# Side chains at a nanobody's interface with a BrnT family toxin

The surface this nanobody covers on its target, a BrnT family toxin from Polynucleobacter, has three parts. A β-strand offers backbone hydrogen bonds, with charged side chains nearby. The loop leading into that strand contributes a tryptophan to a partly hydrophobic patch, and the end of the C-terminal helix presents polar groups.

Target sequence: MKFIYDSAKNDSNIEKHGLPLSDAKLLDWSAAYSWVDQRKDYGEERRIALIPNNQRVYCVVYVESKNEIRIISLRKANSREVNFYEEKTN

Starting nanobody: DVQLVESGGGLVQPGGSLRLSCAASGRTSSTNAMGWFRQAPGKEREFIGAIFLLLGTTYYALSEKGRFTISRDNSKNTLYLQMNSLRPEDTAVYYCAAGGGALRRPGQADYWGQGTLVTVSS

The two are predicted to dock like this:
């Protein structure tokens, strides 16, 4: 499984959230809770995942393709998202 | 909006083998894991094993290794449970489950099939 990202998106994510998109590969994806992002027609199937790392939950927007995961955004989850994650995974 | 249908249950002798199937239909892209649970009479549903669809990684209950194998067809809409060396204690209704995260406990499943009965008896 390969993690890829667009450099402009990476720059924007660092500016907005202080996190490089490459950090997504360090998350515990085996503990992810994910669903299809239905907020907009993006022209592709974007997914949202809530993923733990070191007592914190992160929110990742990504696209799956053959043997690749393209990371679009990465940020810390807010308290509502953490509560949702705990409800779905406990 | 996801429908799961199990098949392949039946009567089998101790030491025998059986393969269960779970056909998924509907909005199957809304899920990220599929797995198997079972429920013997008078018992709670028990986790057997699951596959993480994104990673293709299988994992099993700590108590159940080596006899049961989970696999998936190339179309990704059918999950299998290969059961070998069956014992009378394996008699149960076997359920397919799916959800957005890891499946290890019944409460973590978002979707359930109706189950298929496996009876292990001579």
């Amino acid at each position: 499984m390969k993690f890829i990202y667009d450099s402009a998106k990476n720059d924007s994510n660092i500016e907005k959230h202080g996190l490089p998109l490459s950090d997504a590969k360090l998350l515990d994806w085996s503990a992810a809770y994910s669903w299809v992002d239905q907020r907009k027609d993006y022209g592709e199937e974007r997914r949202i995942a809530l993923i733990p790392n070191n007592q914190r939950v992160y929110c990742v927007v990504y696209v799956e393709s053959k043997n690749e995961i393209r990371i679009i955004s990465l940020r810390k989850a807010n308290s509502r998202e953490v509560n949702f994650y705990e409800e779905k995974t406990n | 909006d996801v429908q799961l249908v199990e098949s392949g249950g039946g009567l089998v002798q101790p030491g025998g083998s059986l393969r269960l199937s779970c056909a998924a239909s509907g909005r199957t892209s809304s899920t990220n894991a599929m797995g198997w649970f079972r429920q013997a009479p008078g018992k709670e549903r028990e986790f057997i094993g699951a596959i993480f669809l994104l990673l293709g990684t299988t994992y099993y209950a700590l108590s159940e290794k080596g006899r049961f194998t989970i696999s998936r067809d190339n179309s990704k809409n059918t999950l299998y449970l290969q059961m070998n060396s069956l014992r009378p204690e394996d008699t149960a209704v076997y359920y397919c489950a799916a959800g957005g995260g890891a499946l290890r406990r019944p409460g973590q499943a978002d979707y359930w099939g109706q189950g298929t009965l496996v009876t292990v008896s001579s």

All the structures and binding outcomes described here come from computation, and none has been measured. Each round makes one substitution in the template, meaning the best design so far, and is judged against it. Residues are numbered sequentially along each chain, not by an antibody scheme.

## CDR1 and CDR3 along the strand and helix end

Round 1 makes N32I in the binder's CDR1, where the asparagine only grazes target A32, S34 and R47. Predicted affinity is far lower, and the variant cannot be placed on the target with confidence. A branched hydrocarbon may be a poor neighbour for the polar serine and arginine.

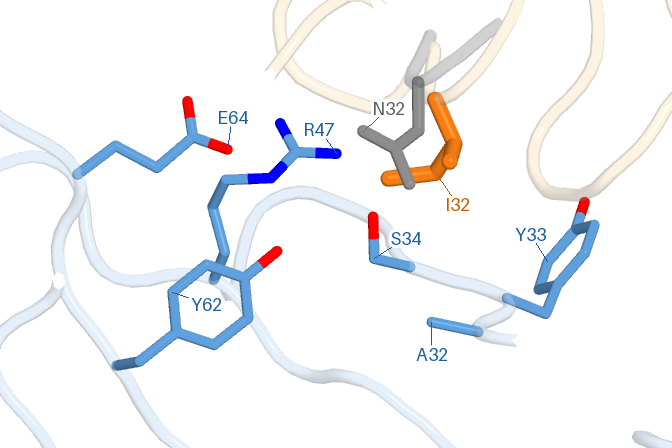
N32I laid onto the earlier design's pose, with the old side chain in gray, the new one in orange and target A32, Y33, S34, R47, Y62 and E64 in blue. In every panel, a dashed line is a polar contact in that particular model; some don't hold up in repeat predictions, and the text doesn't count them.

Round 2 tries R105N in CDR3, replacing an arginine that rests against target N90. The modelled interaction gets much weaker, with no reliable complex to inspect. Asparagine is shorter and uncharged, so the loss could reflect either reach or charge.

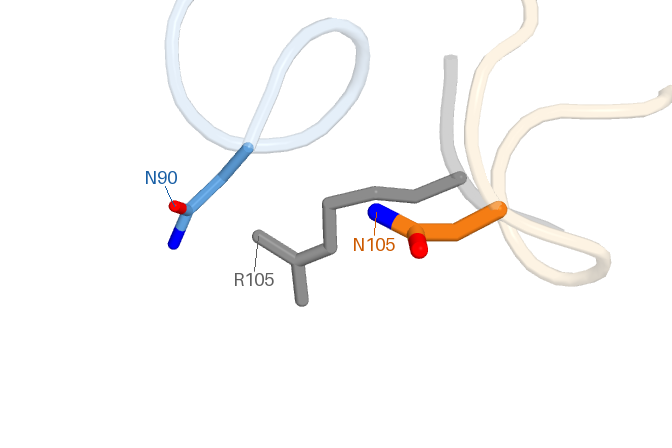
R105N beside target N90.

In round 3, Q108D replaces a CDR3 glutamine that hydrogen-bonds to the backbone of target T89. The calculation strongly disfavors it and settles on no clear binding mode. Aspartate is shorter and normally cannot donate a side-chain hydrogen bond, which would matter if its partner is a backbone carbonyl.

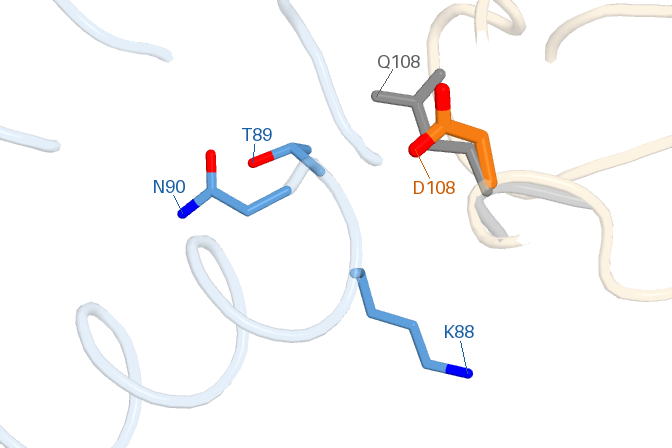
Q108D laid onto the earlier design's pose, with target K88, T89 and N90.

Round 4 introduces G100N in CDR3, where the glycine's backbone hydrogen-bonds to that of target S34. This is computed to be highly unfavorable. No dependable structure emerges to explain why, though a short polar side chain may find no partner here.

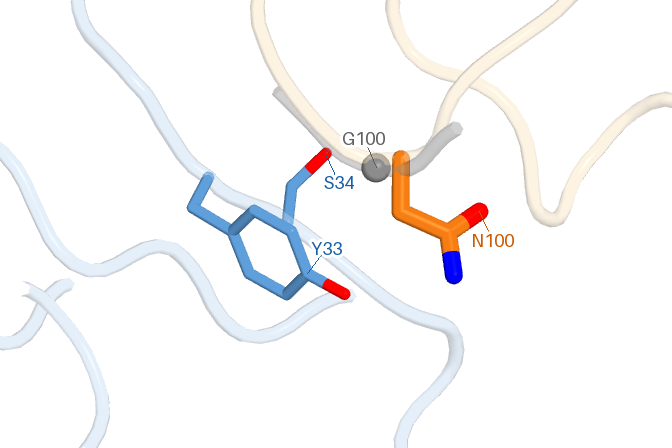
G100N with target Y33 and S34.

Round 5 changes the same strand-pairing glycine to proline, G100P. Predicted affinity is much lower, and the binding geometry is uncertain. Proline restricts the backbone, which the loop in this template may accommodate poorly.

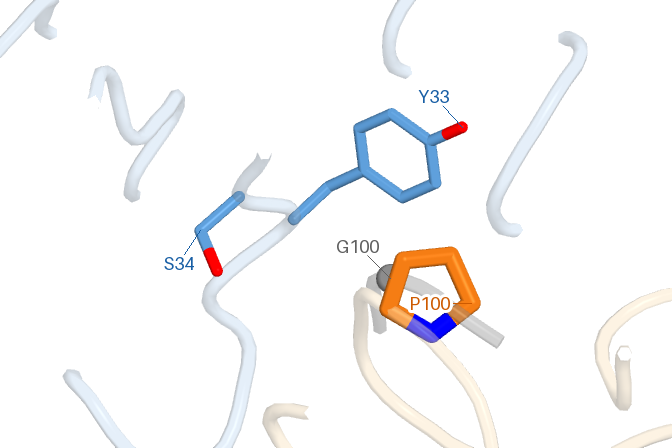
G100P with target Y33 and S34.

Round 6 makes G101A at the next CDR3 position, which lightly brushes target A32 and Y33. The modelled interaction gets far weaker, leaving no trustworthy arrangement. Such a cost for one methyl group suggests tight space, or a backbone shape that glycine adopts most easily.

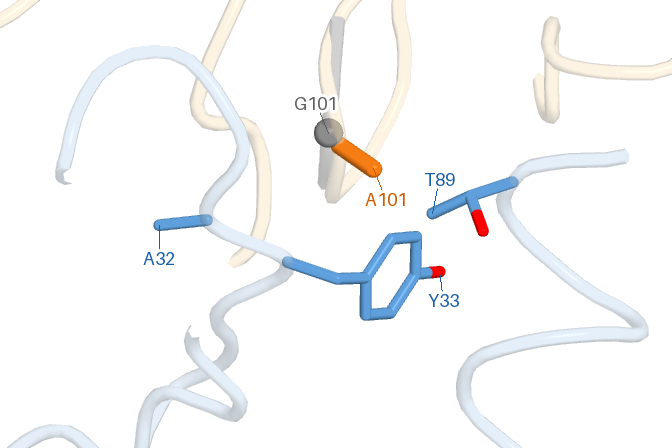
G101A laid onto the earlier design's pose, with target A32, Y33 and T89.

Round 7 tests Q108H, at the glutamine bonded to the backbone of target T89. Predicted affinity is far higher, and this variant becomes the template. The histidine hydrogen-bonds to the backbone of both target T89 and N90 and lies against T89. Its ring offers a flat surface and, unlike aspartate, a hydrogen-bond donor, a combination that probably suits the exposed backbone where a helix ends.

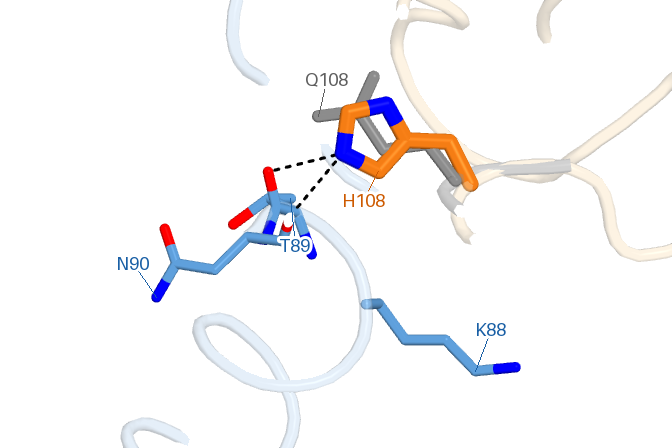
Q108H with target K88, T89 and N90.

Round 8 makes G100R at the glycine paired with target S34. The substitution is disfavored by the calculation. Arginine keeps the backbone bond and leans on target Y33, but binder D110 loses its hydrogen bond to Y33 and its salt bridge with target K88. The new packing seems not to repay what is lost nearby.

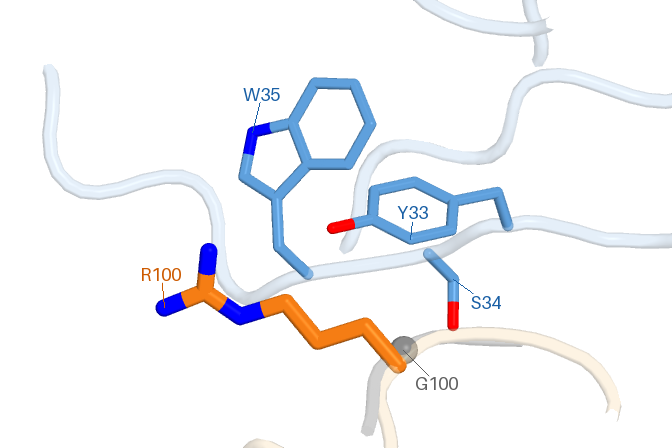
G100R with target Y33, S34 and W35.

## The tryptophan patch and the adjoining strand

Round 9 brings L55V to CDR2, where the leucine sits against target S30. Predicted affinity is much lower, and the model cannot place the binder reliably. Valine is also hydrophobic, but it is shorter and branches closer to the backbone, so it may fall short of the target or distort the loop.

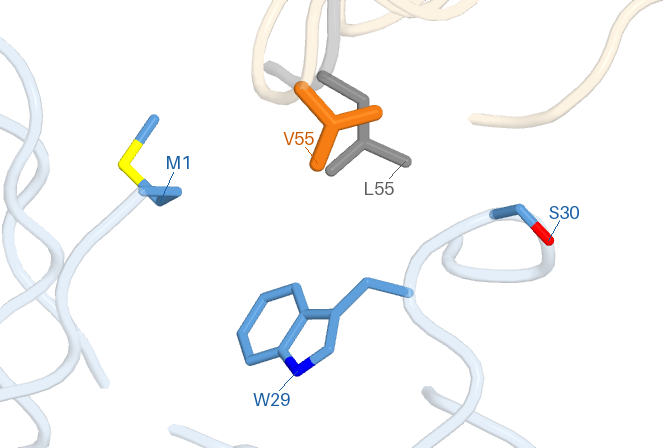
L55V with target M1, W29 and S30.

Round 10 tries G100K, again at the glycine bonded to the backbone of target S34. Predicted affinity is about the same, so the template keeps its glycine. Lysine preserves that bond and lies along target Y33 and W35. Meanwhile binder D110 loses its links to target Y33 and K88, and binder L55 loses its packing with target S30. Gains and losses appear to cancel.

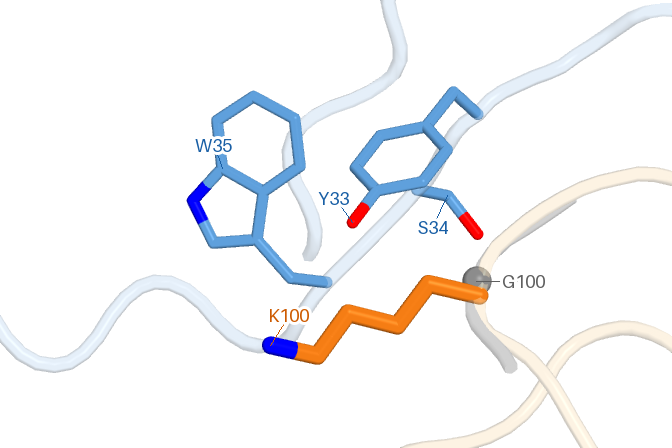
G100K with target Y33, S34 and W35.

Round 11 repeats N32I in the current template, where the asparagine hydrogen-bonds to target S34. The change is computed to be very unfavorable and yields no convincing complex. Isoleucine's side chain cannot make that bond, but it was also costly when the bond was absent, so its shape or hydrophobicity is the likelier problem.

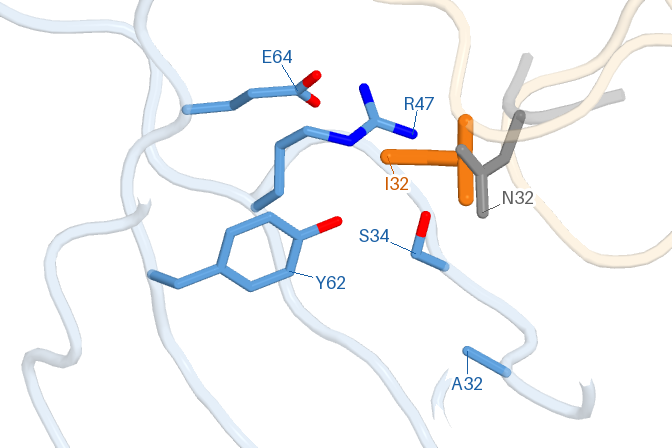
N32I with target A32, S34, R47, Y62 and E64.

In round 12, F52V replaces a CDR2 phenylalanine that presses against target W29 and S30. The modelled interaction gets stronger, and F52V joins Q108H in the template. The valine only skims target S30, while binder L55 gains contact with target W29 and binder N32 loses its bond to target S34. Removing the bulky ring may let the nearby leucine settle onto the tryptophan, so the benefit could be indirect.

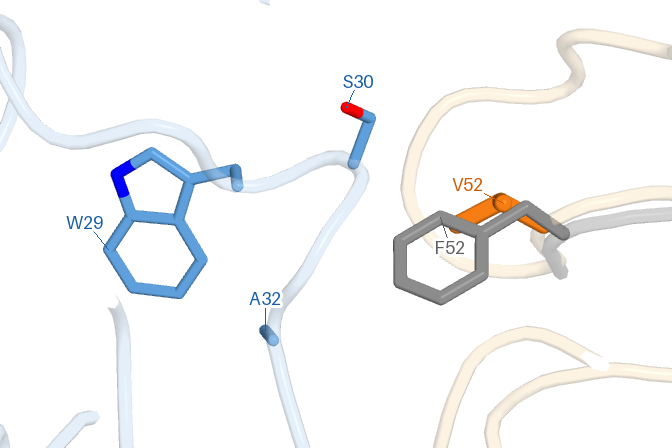
F52V with target W29, S30 and A32.

## CDR3 between the target's loop and C-terminus

Round 13 makes A102Y in CDR3, at an alanine in marginal contact with target S30 and A32. Predicted affinity is lower. Despite its size, tyrosine makes only the same faint contacts, which leave the decline unexplained.

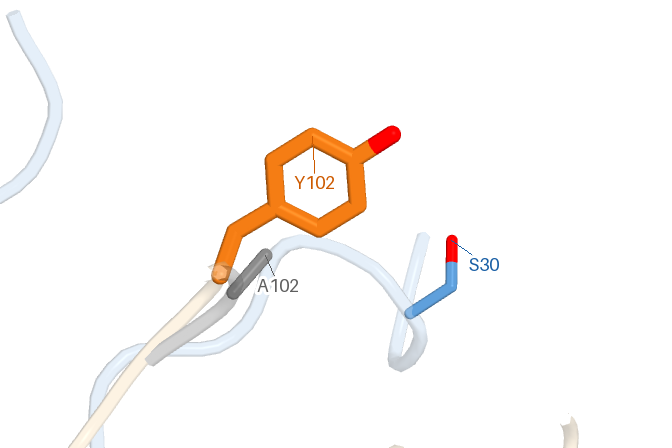
A102Y beside target S30.

Round 14 applies H108Q, restoring glutamine where histidine rests on target T89 and bonds to the backbone of T89 and N90. The reversal is strongly disfavored by the calculation, so histidine stays. Glutamine retains the contacts with T89 but lacks the bond to N90, while binder R105 picks up a bond to the T89 backbone. Together with round 7, this suggests that histidine's reach to target N90 matters.

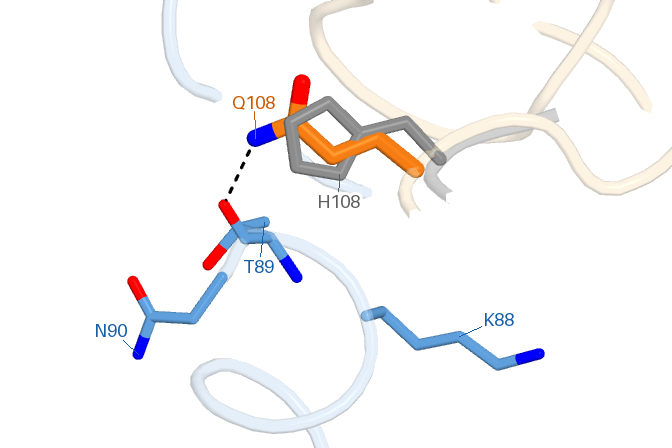
H108Q with target K88, T89 and N90.

Round 15 makes G100K in the template that now carries V52, at the glycine still paired with target S34. Predicted affinity is higher, and the lysine is carried forward. As before, it keeps the backbone bond and lies against target Y33 and W35, while binder D110 loses its bonds to target Y33 and K88. Lysine's long chain and positive tip are both plausible partners for aromatic rings.

This time binder L55 stays in contact with target S30, and binder V52 gains packing there too. The templates of rounds 10 and 15 differ only by F52V, so the smaller residue apparently lets CDR2 and the lysine fit at the same time. A neutral substitution can be worth retesting once its surroundings change.

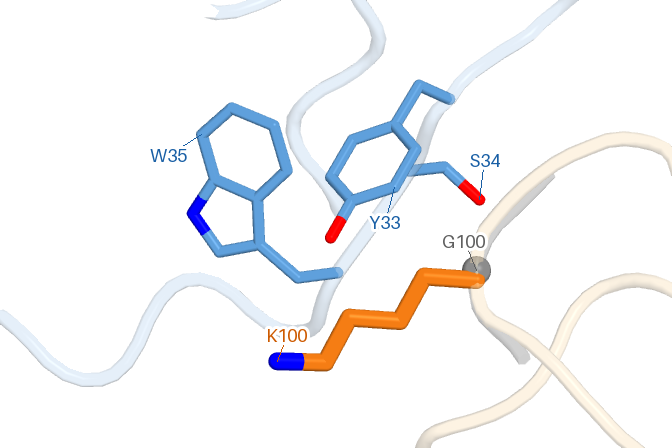
G100K with target Y33, S34 and W35.

Round 16 tests G101P at the glycine that brushes target A32 and Y33. The modelled interaction gets much weaker, and no well-defined complex results. With alanine also poorly tolerated, this position probably depends on glycine's small size or backbone freedom.

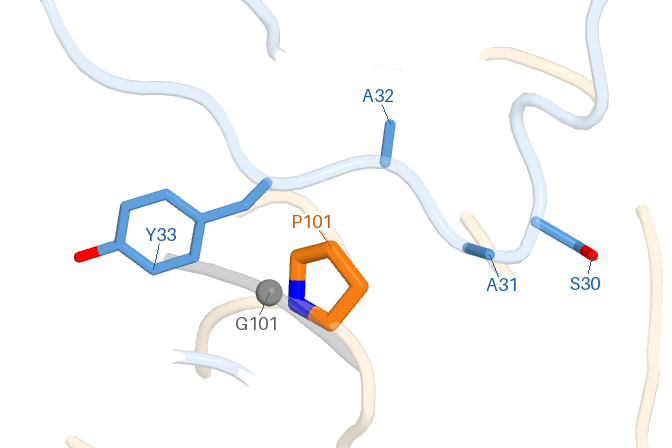
G101P with target S30, A31, A32 and Y33.

## The target's sheet and its bordering loops

Round 17 makes S29H in CDR1, where the serine hydrogen-bonds to target E45 and, through its own backbone, to target R47. Predicted affinity is essentially unchanged, and serine remains in the template. Histidine makes the same bonds, suggesting that this position accepts polar side chains of different sizes.

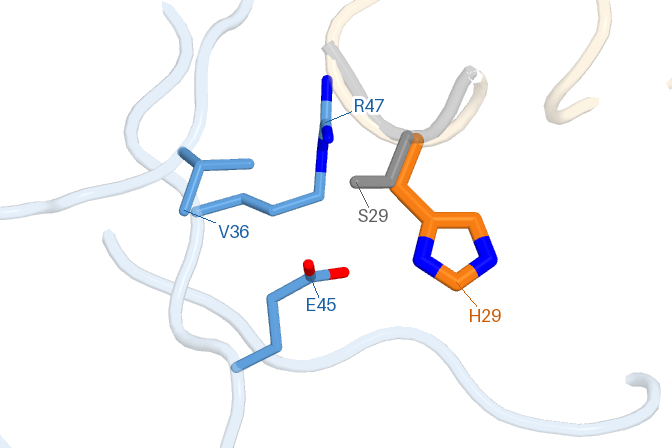
S29H with target V36, E45 and R47.

In round 18, K100P replaces the lysine that lies against target Y33 and W35 and pairs with S34. This is computed to be unfavorable. Proline still contacts Y33 and keeps the backbone bond, presumably through its carbonyl, but it does not reach W35. Arginine also missed that tryptophan, which points to W35 contact as part of lysine's advantage.

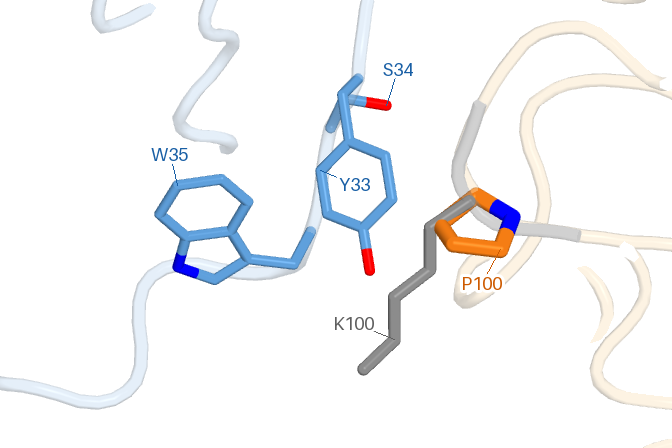
K100P with target Y33, S34 and W35.

Round 19 introduces L54Y in CDR2, where the leucine nestles among target M1, W29, E64 and I69. Predicted affinity is far lower. Tyrosine keeps W29 and E64 but loses the hydrophobic M1 and I69, and binder K100 loses contact with target W35. The larger, more polar ring probably fits this patch poorly and shifts the binder enough to affect CDR3.

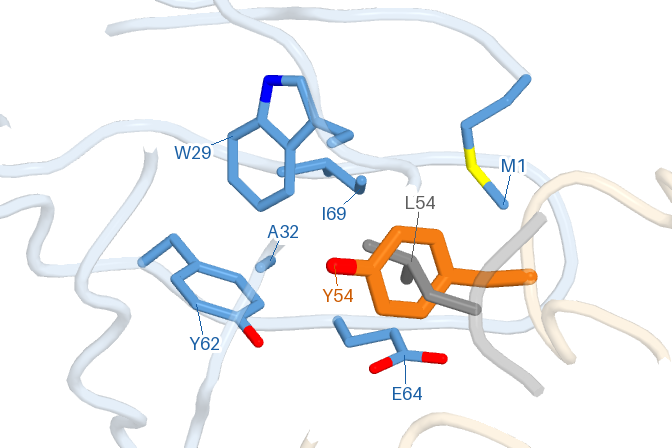
L54Y with target M1, W29, A32, Y62, E64 and I69.

## The whole interface

The best design combines F52V, G100K and Q108H. Its predicted affinity is far higher than that of the starting nanobody, and its interface is modelled with confidence.

Final sequence: DVQLVESGGGLVQPGGSLRLSCAASGRTSSTNAMGWFRQAPGKEREFIGAIVLLLGTTYYALSEKGRFTISRDNSKNTLYLQMNSLRPEDTAVYYCAAGKGALRRPGHADYWGQGTLVTVSS

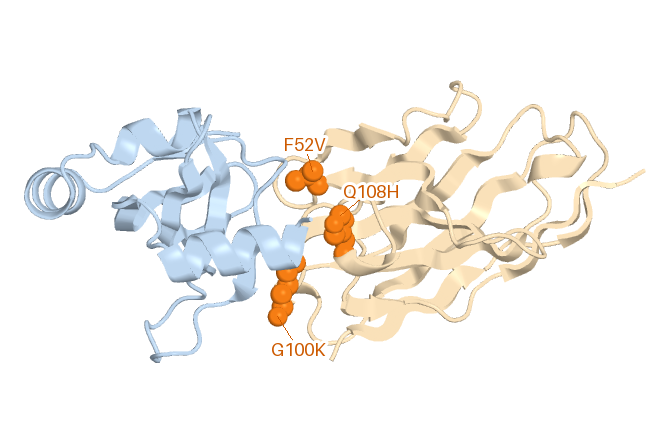
The final complex, with the target in pale blue, the binder in pale orange and the side chains that differ from the start as orange spheres.

At the target's C-terminal end, the predictions favor histidine at binder position 108, where it bonds to the backbone of target T89 and N90. Glutamine is much less favorable there, and aspartate less still. Binder R105 also bonds to the N90 backbone in the final model and is preferred over asparagine.

Along the strand, they favor a backbone bond from binder position 100 to target S34 and, with valine at binder position 52, a lysine that spans target Y33 and W35. In CDR2 they favor moderate-sized aliphatic side chains: L54 among target M1, W29, E64 and I69, L55 against target W29 and S30, and V52 beside them. In CDR1, either serine or histidine at position 29 maintains the bonds to target E45 and R47.

The calculations argue against aromatic rings at binder positions 52, 54 and 102, against shortening L55 to valine, and against asparagine, arginine or proline at position 100. They also favor keeping binder N32 and G101, which make little direct contact with the target but are costly to replace in every substitution tried.